# Designing a nanobody against a RelE/StbE toxin

The target is a bacterial mRNA interferase toxin of the RelE/StbE family, from a type II toxin-antitoxin system.

Target sequence: MPWFRLAFRPDVVADLRVADPAMAQRLFDKTKWLASNVDNLRHEPVSADLPGIHKYAVGDWRIFYSIDRTEQLVDIHHIHHAAPTQGARPA

Starting nanobody, numbered sequentially rather than by an antibody scheme: QLQLVESGGGLVQAGGSLRLSCTASGSAILMGWFRQGPGKEREFVAYISNDGSIIYYADSVKGRFTISRDNAKNTLYLQMNSLKSEDTAVYYCAAVLNLADGWDVWGKGTRVTVSS

Co-folded model of the target and the binder:
Amino acid sequence: MPWFRLAFRPDVVADLRVADPAMAQRLFDKTKWLASNVDNLRHEPVSADLPGIHKYAVGDWRIFYSIDRTEQLVDIHHIHHAAPTQGARPA
Amino acid sequence: QLQLVESGGGLVQAGGSLRLSCTASGSAILMGWFRQGPGKEREFVAYISNDGSIIYYADSVKGRFTISRDNAKNTLYLQMNSLKSEDTAVYYCAAVLNLADGWDVWGKGTRVTVSS
């Protein structure tokens, strides 16, 4: 089973700096886990209107990513804190 | 405020071709096309990322439609070939500014009618 390479778009580093160190580590470990398990997971779309962009929840955080199977790449686009009292639910 | 203006709609015979344009007042991380046929819900057609590295099509248009963009002109295109009567719809340009918020910005639409 081939694993996928992992890449982070530039804004993701800033996203991770917002999280406390323990959560930042959890988020980072989960991105590695996603790249190692591409073919073993059902990848949840952000919405039916955004096929190919997926989301994964880690507590109140969301990892947004895409999968390029030709390049065997998991590309992390954004890591977002969806605070329980502030966030609007995605459609 | 980002604004999107579509153009290029019209009447075309089945089997024909048409190219839609959408001029944006600024940039977005994703831009795409949606359509709404008579009495139907709005449906996804295609999207493209700002750098062109991600392109997606609805199954109903794969192989017939091509999305592209010209970032120097802030313009999104939809080349529609082999048009069918079921492609008749108002076509909307849309943009994603933040993935958490989804498709935030919408144009007013351009009408495409495919006659048999």
């Amino acid at each position: 089973m081939p694993w996928f390479r992992l890449a982070f778009r530039p804004d993701v580093v800033a996203d991770l700096r917002v999280a406390d160190p323990a959560m930042a580590q959890r988020l980072f470990d989960k991105t590695k886990w996603l790249a190692s398990n591409v073919d073993n997971l059902r990848h949840e779309p952000v919405s039916a209107d955004l096929p190919g962009i997926h989301k994964y929840a880690v507590g109140d955080w969301r990892i947004f990513y895409s999968i390029d199977r030709t390049e065997q790449l998991v590309d992390i686009h954004h890591i977002h804190h969806a605070a329980p009292t502030q966030g609007a639910r995605p459609a | 405020q980002l604004q999107l203006v579509e153009s290029g709609g019209g009447l075309v015979q089945a089997g024909g071709s048409l190219r839609l344009s959408c001029t944006a007042s600024g940039s977005a991380i994703l831009m795409g096309w949606f359509r709404q046929g008579p009495g139907k819900e709005r449906e996804f057609v295609a999207y493209i990322s700002n750098d062109g590295s991600i392109i997606y099509y609805a199954d109903s248009v794969k192989g017939r439609f091509t999305i592209s963009r010209d970032n120097a002109k802030n313009t999104l295109y939809l080349q529609m070939n082999s048009l069918k009567s079921e492609d008749t719809a108002v076509y909307y340009c849309a943009a994603v500014l933040n993935l958490a918020d989804g498709w935030d910005v919408w144009g007013k639409g351009t009408r495409v009618t495919v006659s048999s």

Every structure and binding outcome here is a computed prediction, not a measurement.

## Tyr56 to Trp and Leu99 to Ile

Would changing the binder's Tyr56 to Trp and Leu99 to Ile likely compromise its hold on the target?

Unlikely; the predicted hold stays about the same. Either ring at 56 rests on target Pro51 and Gly52, and either aliphatic side chain at 99 meets target Phe64 and His77. The starting design remains the parent, the best so far, on which the next step builds.

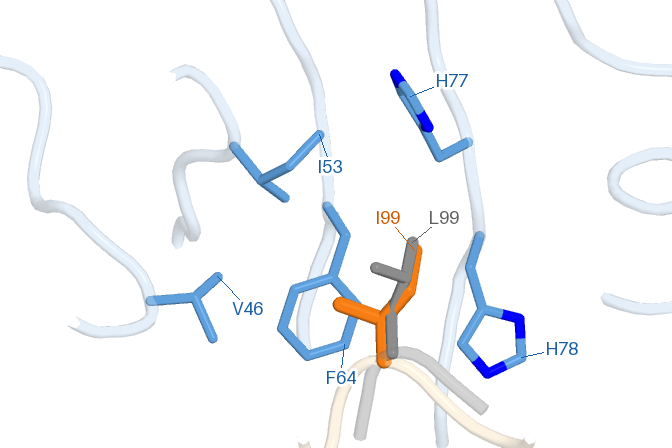
Leu99 to Ile, with the old side chain gray, the new one orange and target residues, including Phe64 and His77, blue. Here and below, any dashes link polar atoms that lie close in one sampled model; some don't hold up in repeat predictions, and the text doesn't count them.

## Leu30 to Met and Tyr47 to Val

Is the interaction likely to be reinforced by Leu30 to Met with Tyr47 to Val?

No, it is predicted to be undermined, and the parent stays. Leu30 only grazes target Leu50 and Ile53, whereas Tyr47 lies against target Leu50 and Pro51 and hydrogen-bonds to that proline's backbone. The variant cannot be placed reliably. Losing the tyrosine is a plausible cause, though this step does not separate the mutations.

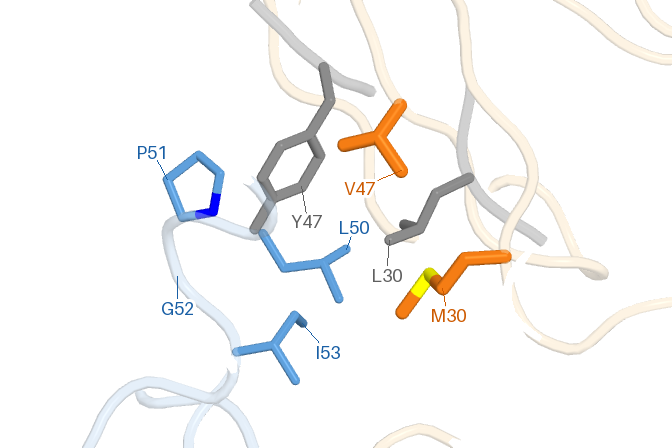
Tyr47 to Val and Leu30 to Met, with target Leu50, Pro51 and Ile53.

## Ala100 to Val

Does Ala100 to Val favor or disfavor binding?

It does neither in the prediction, so the parent is kept. Alanine touches target Phe64 and His80, while the slightly larger valine retains only Phe64.

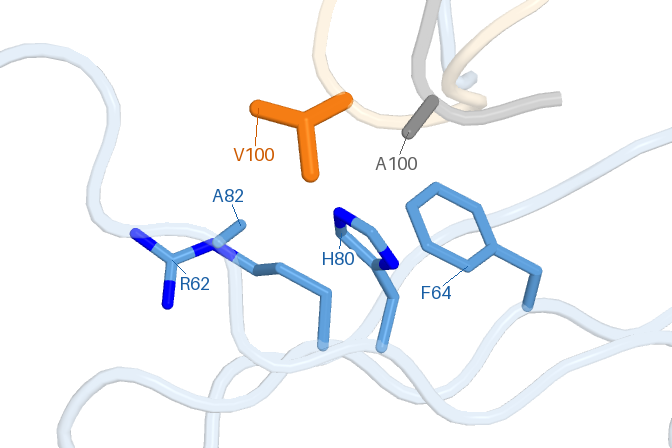
Ala100 to Val, with target Phe64, His80 and Ala82.

## Tyr47 to Leu

Would Tyr47 to Leu be a gain or a loss for binding?

A predicted loss, and Tyr47 stays. The variant has no dependable pose. Leucine is hydrophobic, but it offers neither a flat ring for target Leu50 and Pro51 nor a hydroxyl for the Pro51 backbone, which suggests that being nonpolar is not enough here.

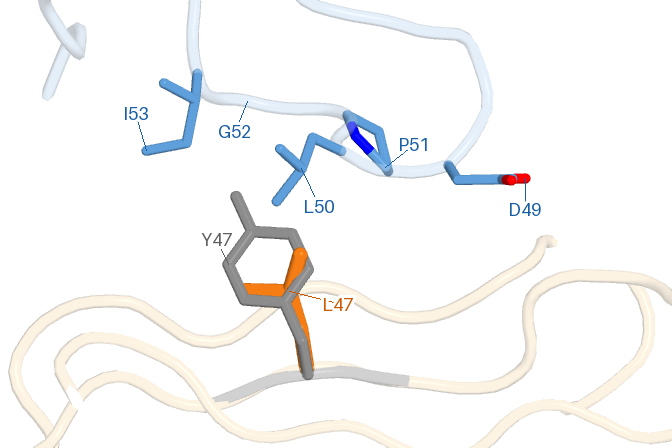
Tyr47 to Leu, laid onto the parent's pose, with target Leu50 and Pro51.

## Ile54 to Phe and Ala100 to Val

Would Ile54 to Phe with Ala100 to Val likely loosen the binder's hold?

Unlikely; the hold is predicted to tighten, and this variant becomes the parent. Ile54 only brushes target Arg9, Ser66 and His77, but Phe54 settles against target Ile53, Ser66 and His77. Val100 meets target Phe64 and His80, as alanine does. Since the valine alone is neutral, the gain probably comes from the ring filling space that isoleucine leaves open.

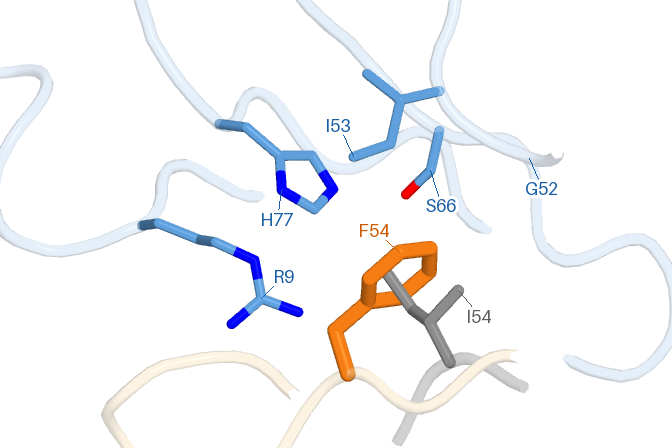
Ile54 to Phe, with target Ile53, Ser66 and His77.

## Val100 to Ile and Trp103 to Asn

Are Val100 to Ile and Trp103 to Asn likely to reinforce the interaction?

No, the prediction has it badly undermined, and both are dropped. In the parent, Val100 touches target Phe64 and His80, while Trp103 covers target Asp49 and Leu50 and hydrogen-bonds to the Asp49 backbone. No trustworthy pose emerges for the variant. Trading the broad indole for a small amide is the more drastic mutation, but isoleucine may contribute.

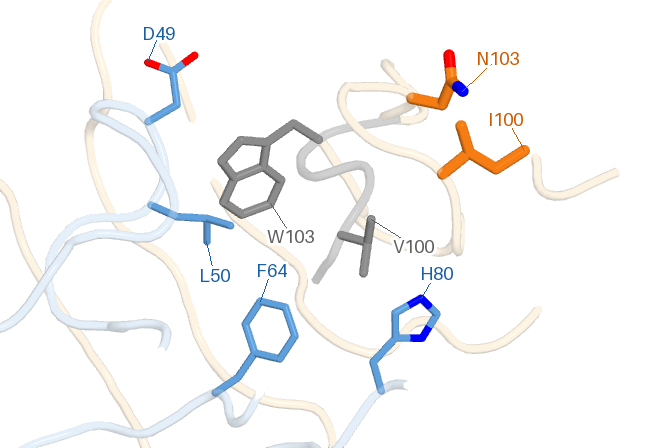
Val100 to Ile and Trp103 to Asn, laid onto the parent's pose, with target Asp49, Leu50, Phe64 and His80.

## Ser49 to Asp and Gly102 to Tyr

Do Ser49 to Asp and Gly102 to Tyr favor or disfavor binding?

They strongly disfavor predicted binding, so the parent stands. Ser49 skims target Arg9, and Gly102 makes no lasting contact. An acid near arginine might look attractive, yet the variant's placement is uncertain. The contacts do not explain this result.

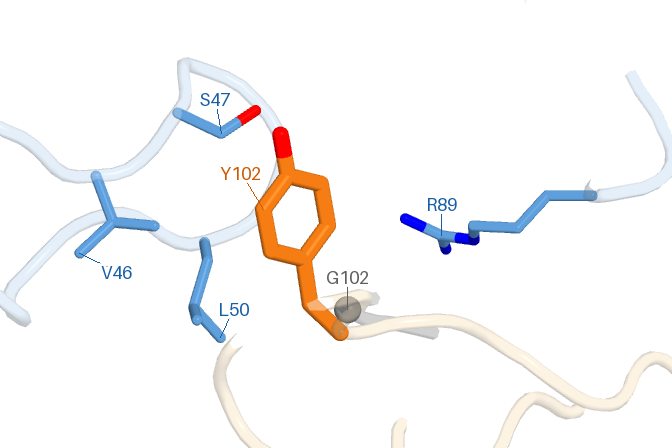
Gly102 to Tyr, with target Val46, Ser47, Leu50 and Arg89.

## Phe54 to Thr

Would Phe54 to Thr be a gain or a loss?

A loss in computed binding, and Phe54 is retained. Threonine still reaches target His77 but gives up target Ile53 and Ser66. This lone mutation supports the idea that the site rewards a large nonpolar ring.

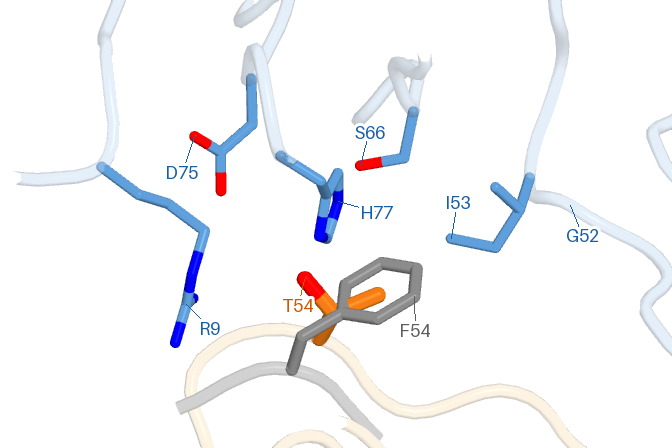
Phe54 to Thr, with target Ile53, Ser66 and His77.

## Ile29 to Glu and Ser53 to Thr

Would Ile29 to Glu with Ser53 to Thr likely compromise the hold?

Unlikely; a tighter hold is predicted, and both pass into the new parent. Ile29 has no consistent partner, whereas Glu29 leans on target His78 and hydrogen-bonds to it, despite the like charge of target Asp11 nearby. Thr53 preserves serine's hydrogen bond to target Arg9. Elsewhere, binder Leu30 gains packing with target Leu50, and binder Leu99 with target His78. The glutamate's contacts are a tempting explanation, but neither mutation is tested alone.

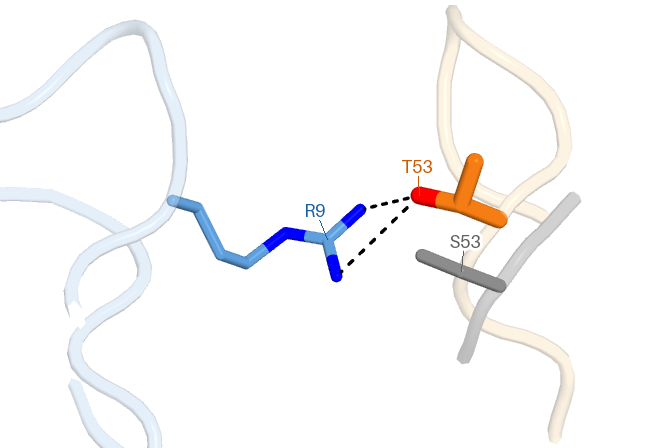
Ser53 to Thr, with target Arg9.

## Ser49 to Asn and Thr53 to Pro

Is the interaction likely to be strengthened by Ser49 to Asn with Thr53 to Pro?

No, it is expected to weaken greatly, and the parent is unchanged. In this parent, Ser49 and Thr53 hydrogen-bond to target Arg9. Asn49 makes only glancing contact with target Arg9 and His77, and Pro53 has no steady partner. Removing the hydroxyls around the arginine probably hurts, and proline may also distort the loop.

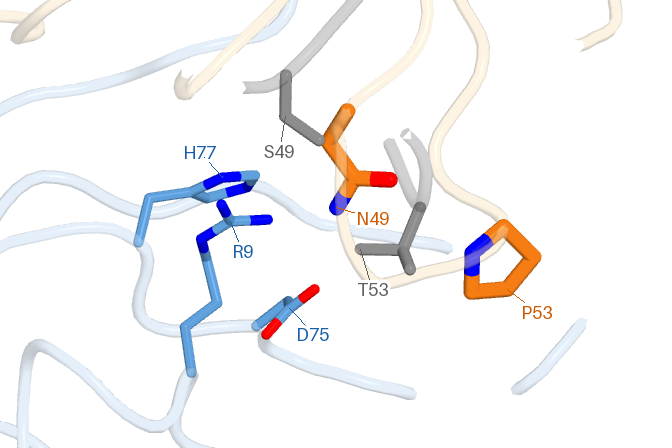
Ser49 to Asn and Thr53 to Pro, with target Arg9, Asp75 and His77.

## Ser49 to Gly and Asp101 to Gly

Is binding favored or disfavored by Ser49 to Gly with Asp101 to Gly?

It is heavily disfavored in the model, and neither is kept. Gly49 forfeits the hydrogen bond to target Arg9, while position 101 has no stable contact before or after. The lost bond may matter, as may the flexibility that glycines add.

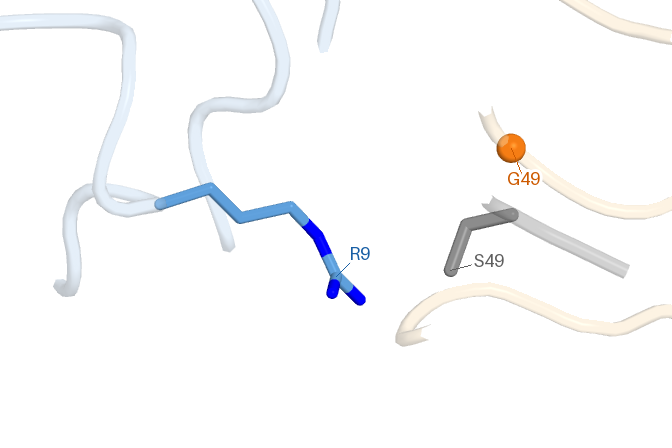
Ser49 to Gly, with target Arg9.

## Phe54 to His and Tyr56 to Asn

Would Phe54 to His with Tyr56 to Asn be a gain or a loss?

A large predicted loss, so the parent carries on. His54 keeps target His77 but loses target Ile53 and Ser66. Asn56 exchanges packing against target Pro51 and Gly52 for a hydrogen bond to the Pro51 backbone, and binder Tyr47 also loses its packing with that proline. The new bond apparently cannot repay the lost nonpolar contact.

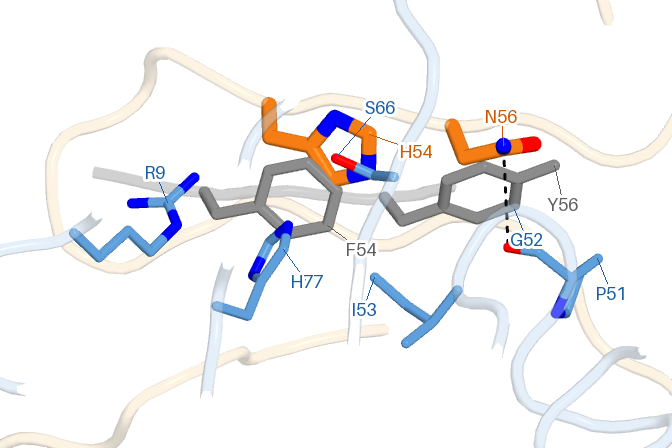
Phe54 to His and Tyr56 to Asn, with target Pro51, Gly52, Ile53 and His77.

## Phe54 to Thr and Tyr56 to Val

Would Phe54 to Thr with Tyr56 to Val likely weaken the binder's grip?

Yes, severely by prediction, and both are discarded. The parent's rings cover target Ile53, Ser66 and His77 from position 54, and target Pro51 and Gly52 from 56. Without them, no convincing pose is found. Thr54 alone does less harm, so removing the ring at 56 seems to add its own cost.

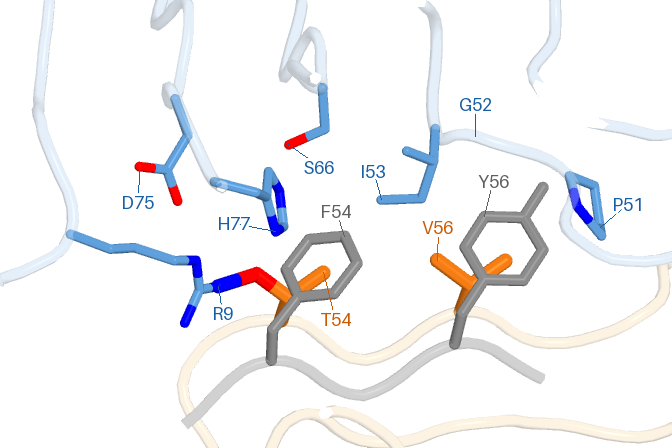
Phe54 to Thr and Tyr56 to Val, with target Pro51, Gly52, Ile53 and His77.

## Tyr47 to Ile and Leu99 to Gly

Is the interaction likely to be reinforced by Tyr47 to Ile with Leu99 to Gly?

No, it is predicted to be far weaker, and the parent remains. Tyr47 now spans target Leu50, Pro51 and Ile53 and keeps its backbone hydrogen bond, while Leu99 meets target Phe64 and His78. The variant's position is unresolved. This fits the earlier aliphatic replacements of Tyr47, although deleting the leucine side chain may add to the damage.

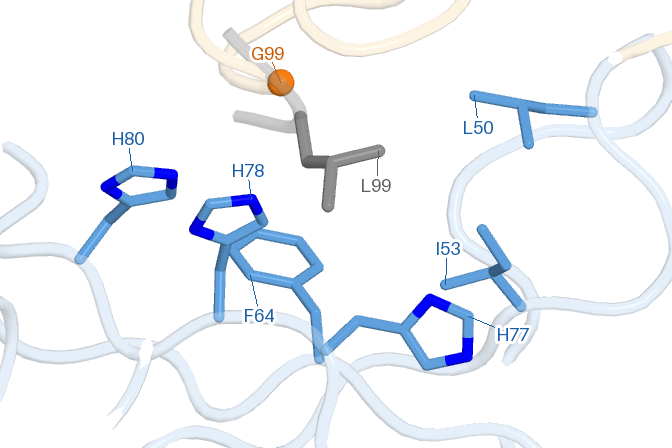
Leu99 to Gly, laid onto the parent's pose, with target Leu50, Phe64 and His78.

## Asp101 to Leu

Does Asp101 to Leu favor or disfavor binding?

It favors predicted binding and gives a new parent. Asp101 has no steady contact, and Leu101 merely grazes target Arg89, so direct contact explains little. Elsewhere, binder Glu29 switches its hydrogen bond from target His78 to His80, binder Asn98 comes against that same His80, and binder Leu99 reaches target Leu50. The benefit may be indirect, through a resettling of the loop.

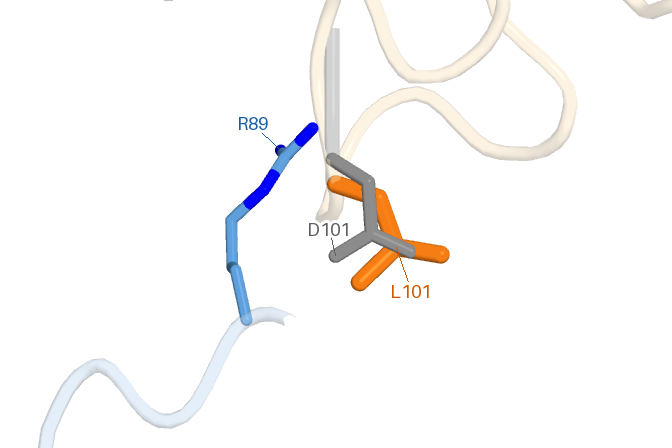
Asp101 to Leu, with target Arg89.

## Asp51 to Thr and Leu101 to Tyr

Would Asp51 to Thr with Leu101 to Tyr be a gain or a loss?

A steep computed loss, and neither is adopted. Thr51 cannot replace the salt bridge from Asp51 to target Arg9, and Tyr101 lacks even leucine's light touch on target Arg89. Binder Glu29 also loses its packing with target His78 and its bond to target His80, and binder Leu30 slips off target Leu50. The missing charge pair is a likely cause, though it is not isolated.

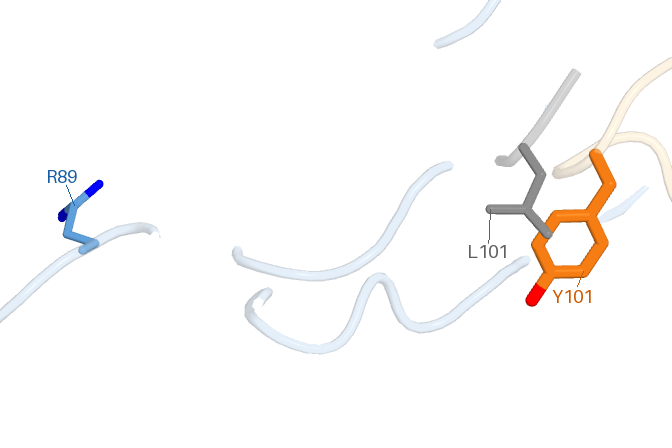
Leu101 to Tyr, with target Arg89.

## Glu29 to His and Phe54 to Asp

Would Glu29 to His with Phe54 to Asp likely compromise the hold?

Yes, the predicted hold is much poorer, and the parent is kept. Glu29 engages target His78 and His80, and Phe54 covers target Ile53, Ser66 and His77, but their replacements yield no reliable pose. A small charged group probably suits site 54 poorly, while the share due to His29 is unknown.

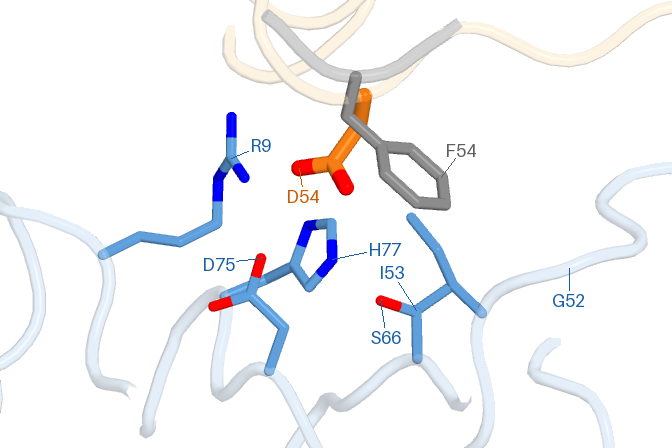
Phe54 to Asp, laid onto the parent's pose, with target Ile53, Ser66, Asp75 and His77.

## What this target wants from a binder

The best design carries Ile29 to Glu, Ser53 to Thr, Ile54 to Phe, Ala100 to Val and Asp101 to Leu. It is predicted to bind far better than the start, with a confidently modelled interface.

Final sequence: QLQLVESGGGLVQAGGSLRLSCTASGSAELMGWFRQGPGKEREFVAYISNDGTFIYYADSVKGRFTISRDNAKNTLYLQMNSLKSEDTAVYYCAAVLNLVLGWDVWGKGTRVTVSS

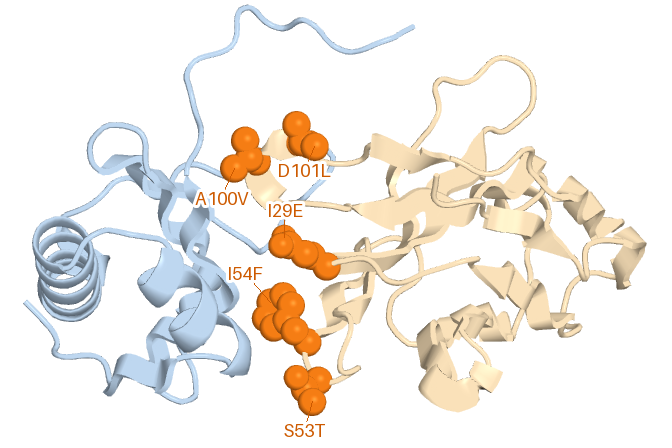
The whole final complex, with the target pale blue, the binder pale orange and side chains that differ from the start as orange spheres.

The predictions favor aromatic cover for the target loop from Asp49 to Ile53. Binder Phe34, Phe44, Tyr47, Tyr56 and Trp103 supply it, helped by Leu30, with Tyr47 and Trp103 also hydrogen-bonding to the loop's backbone. They also favor phenylalanine at binder position 54, against target Ile53, Ser66 and His77, and aliphatic side chains at 99 and 100, around target Phe64. At 101, leucine is preferred to aspartate despite little direct contact.

Polar partners complete the modelled interface. Binder Asp51 and Thr53 offer an acid and a hydroxyl to target Arg9, binder Glu29 hydrogen-bonds to target His80, and binder Asp104 forms a salt bridge with target Arg89.

The predictions argue most directly against aliphatic replacements for Tyr47 and small or polar ones for Phe54. On the less certain evidence of paired mutations, they also favor keeping the binder's Ser49, Asp51, Gly102, Trp103 and a ring at 56, and avoiding proline at 53 and glycine at 99.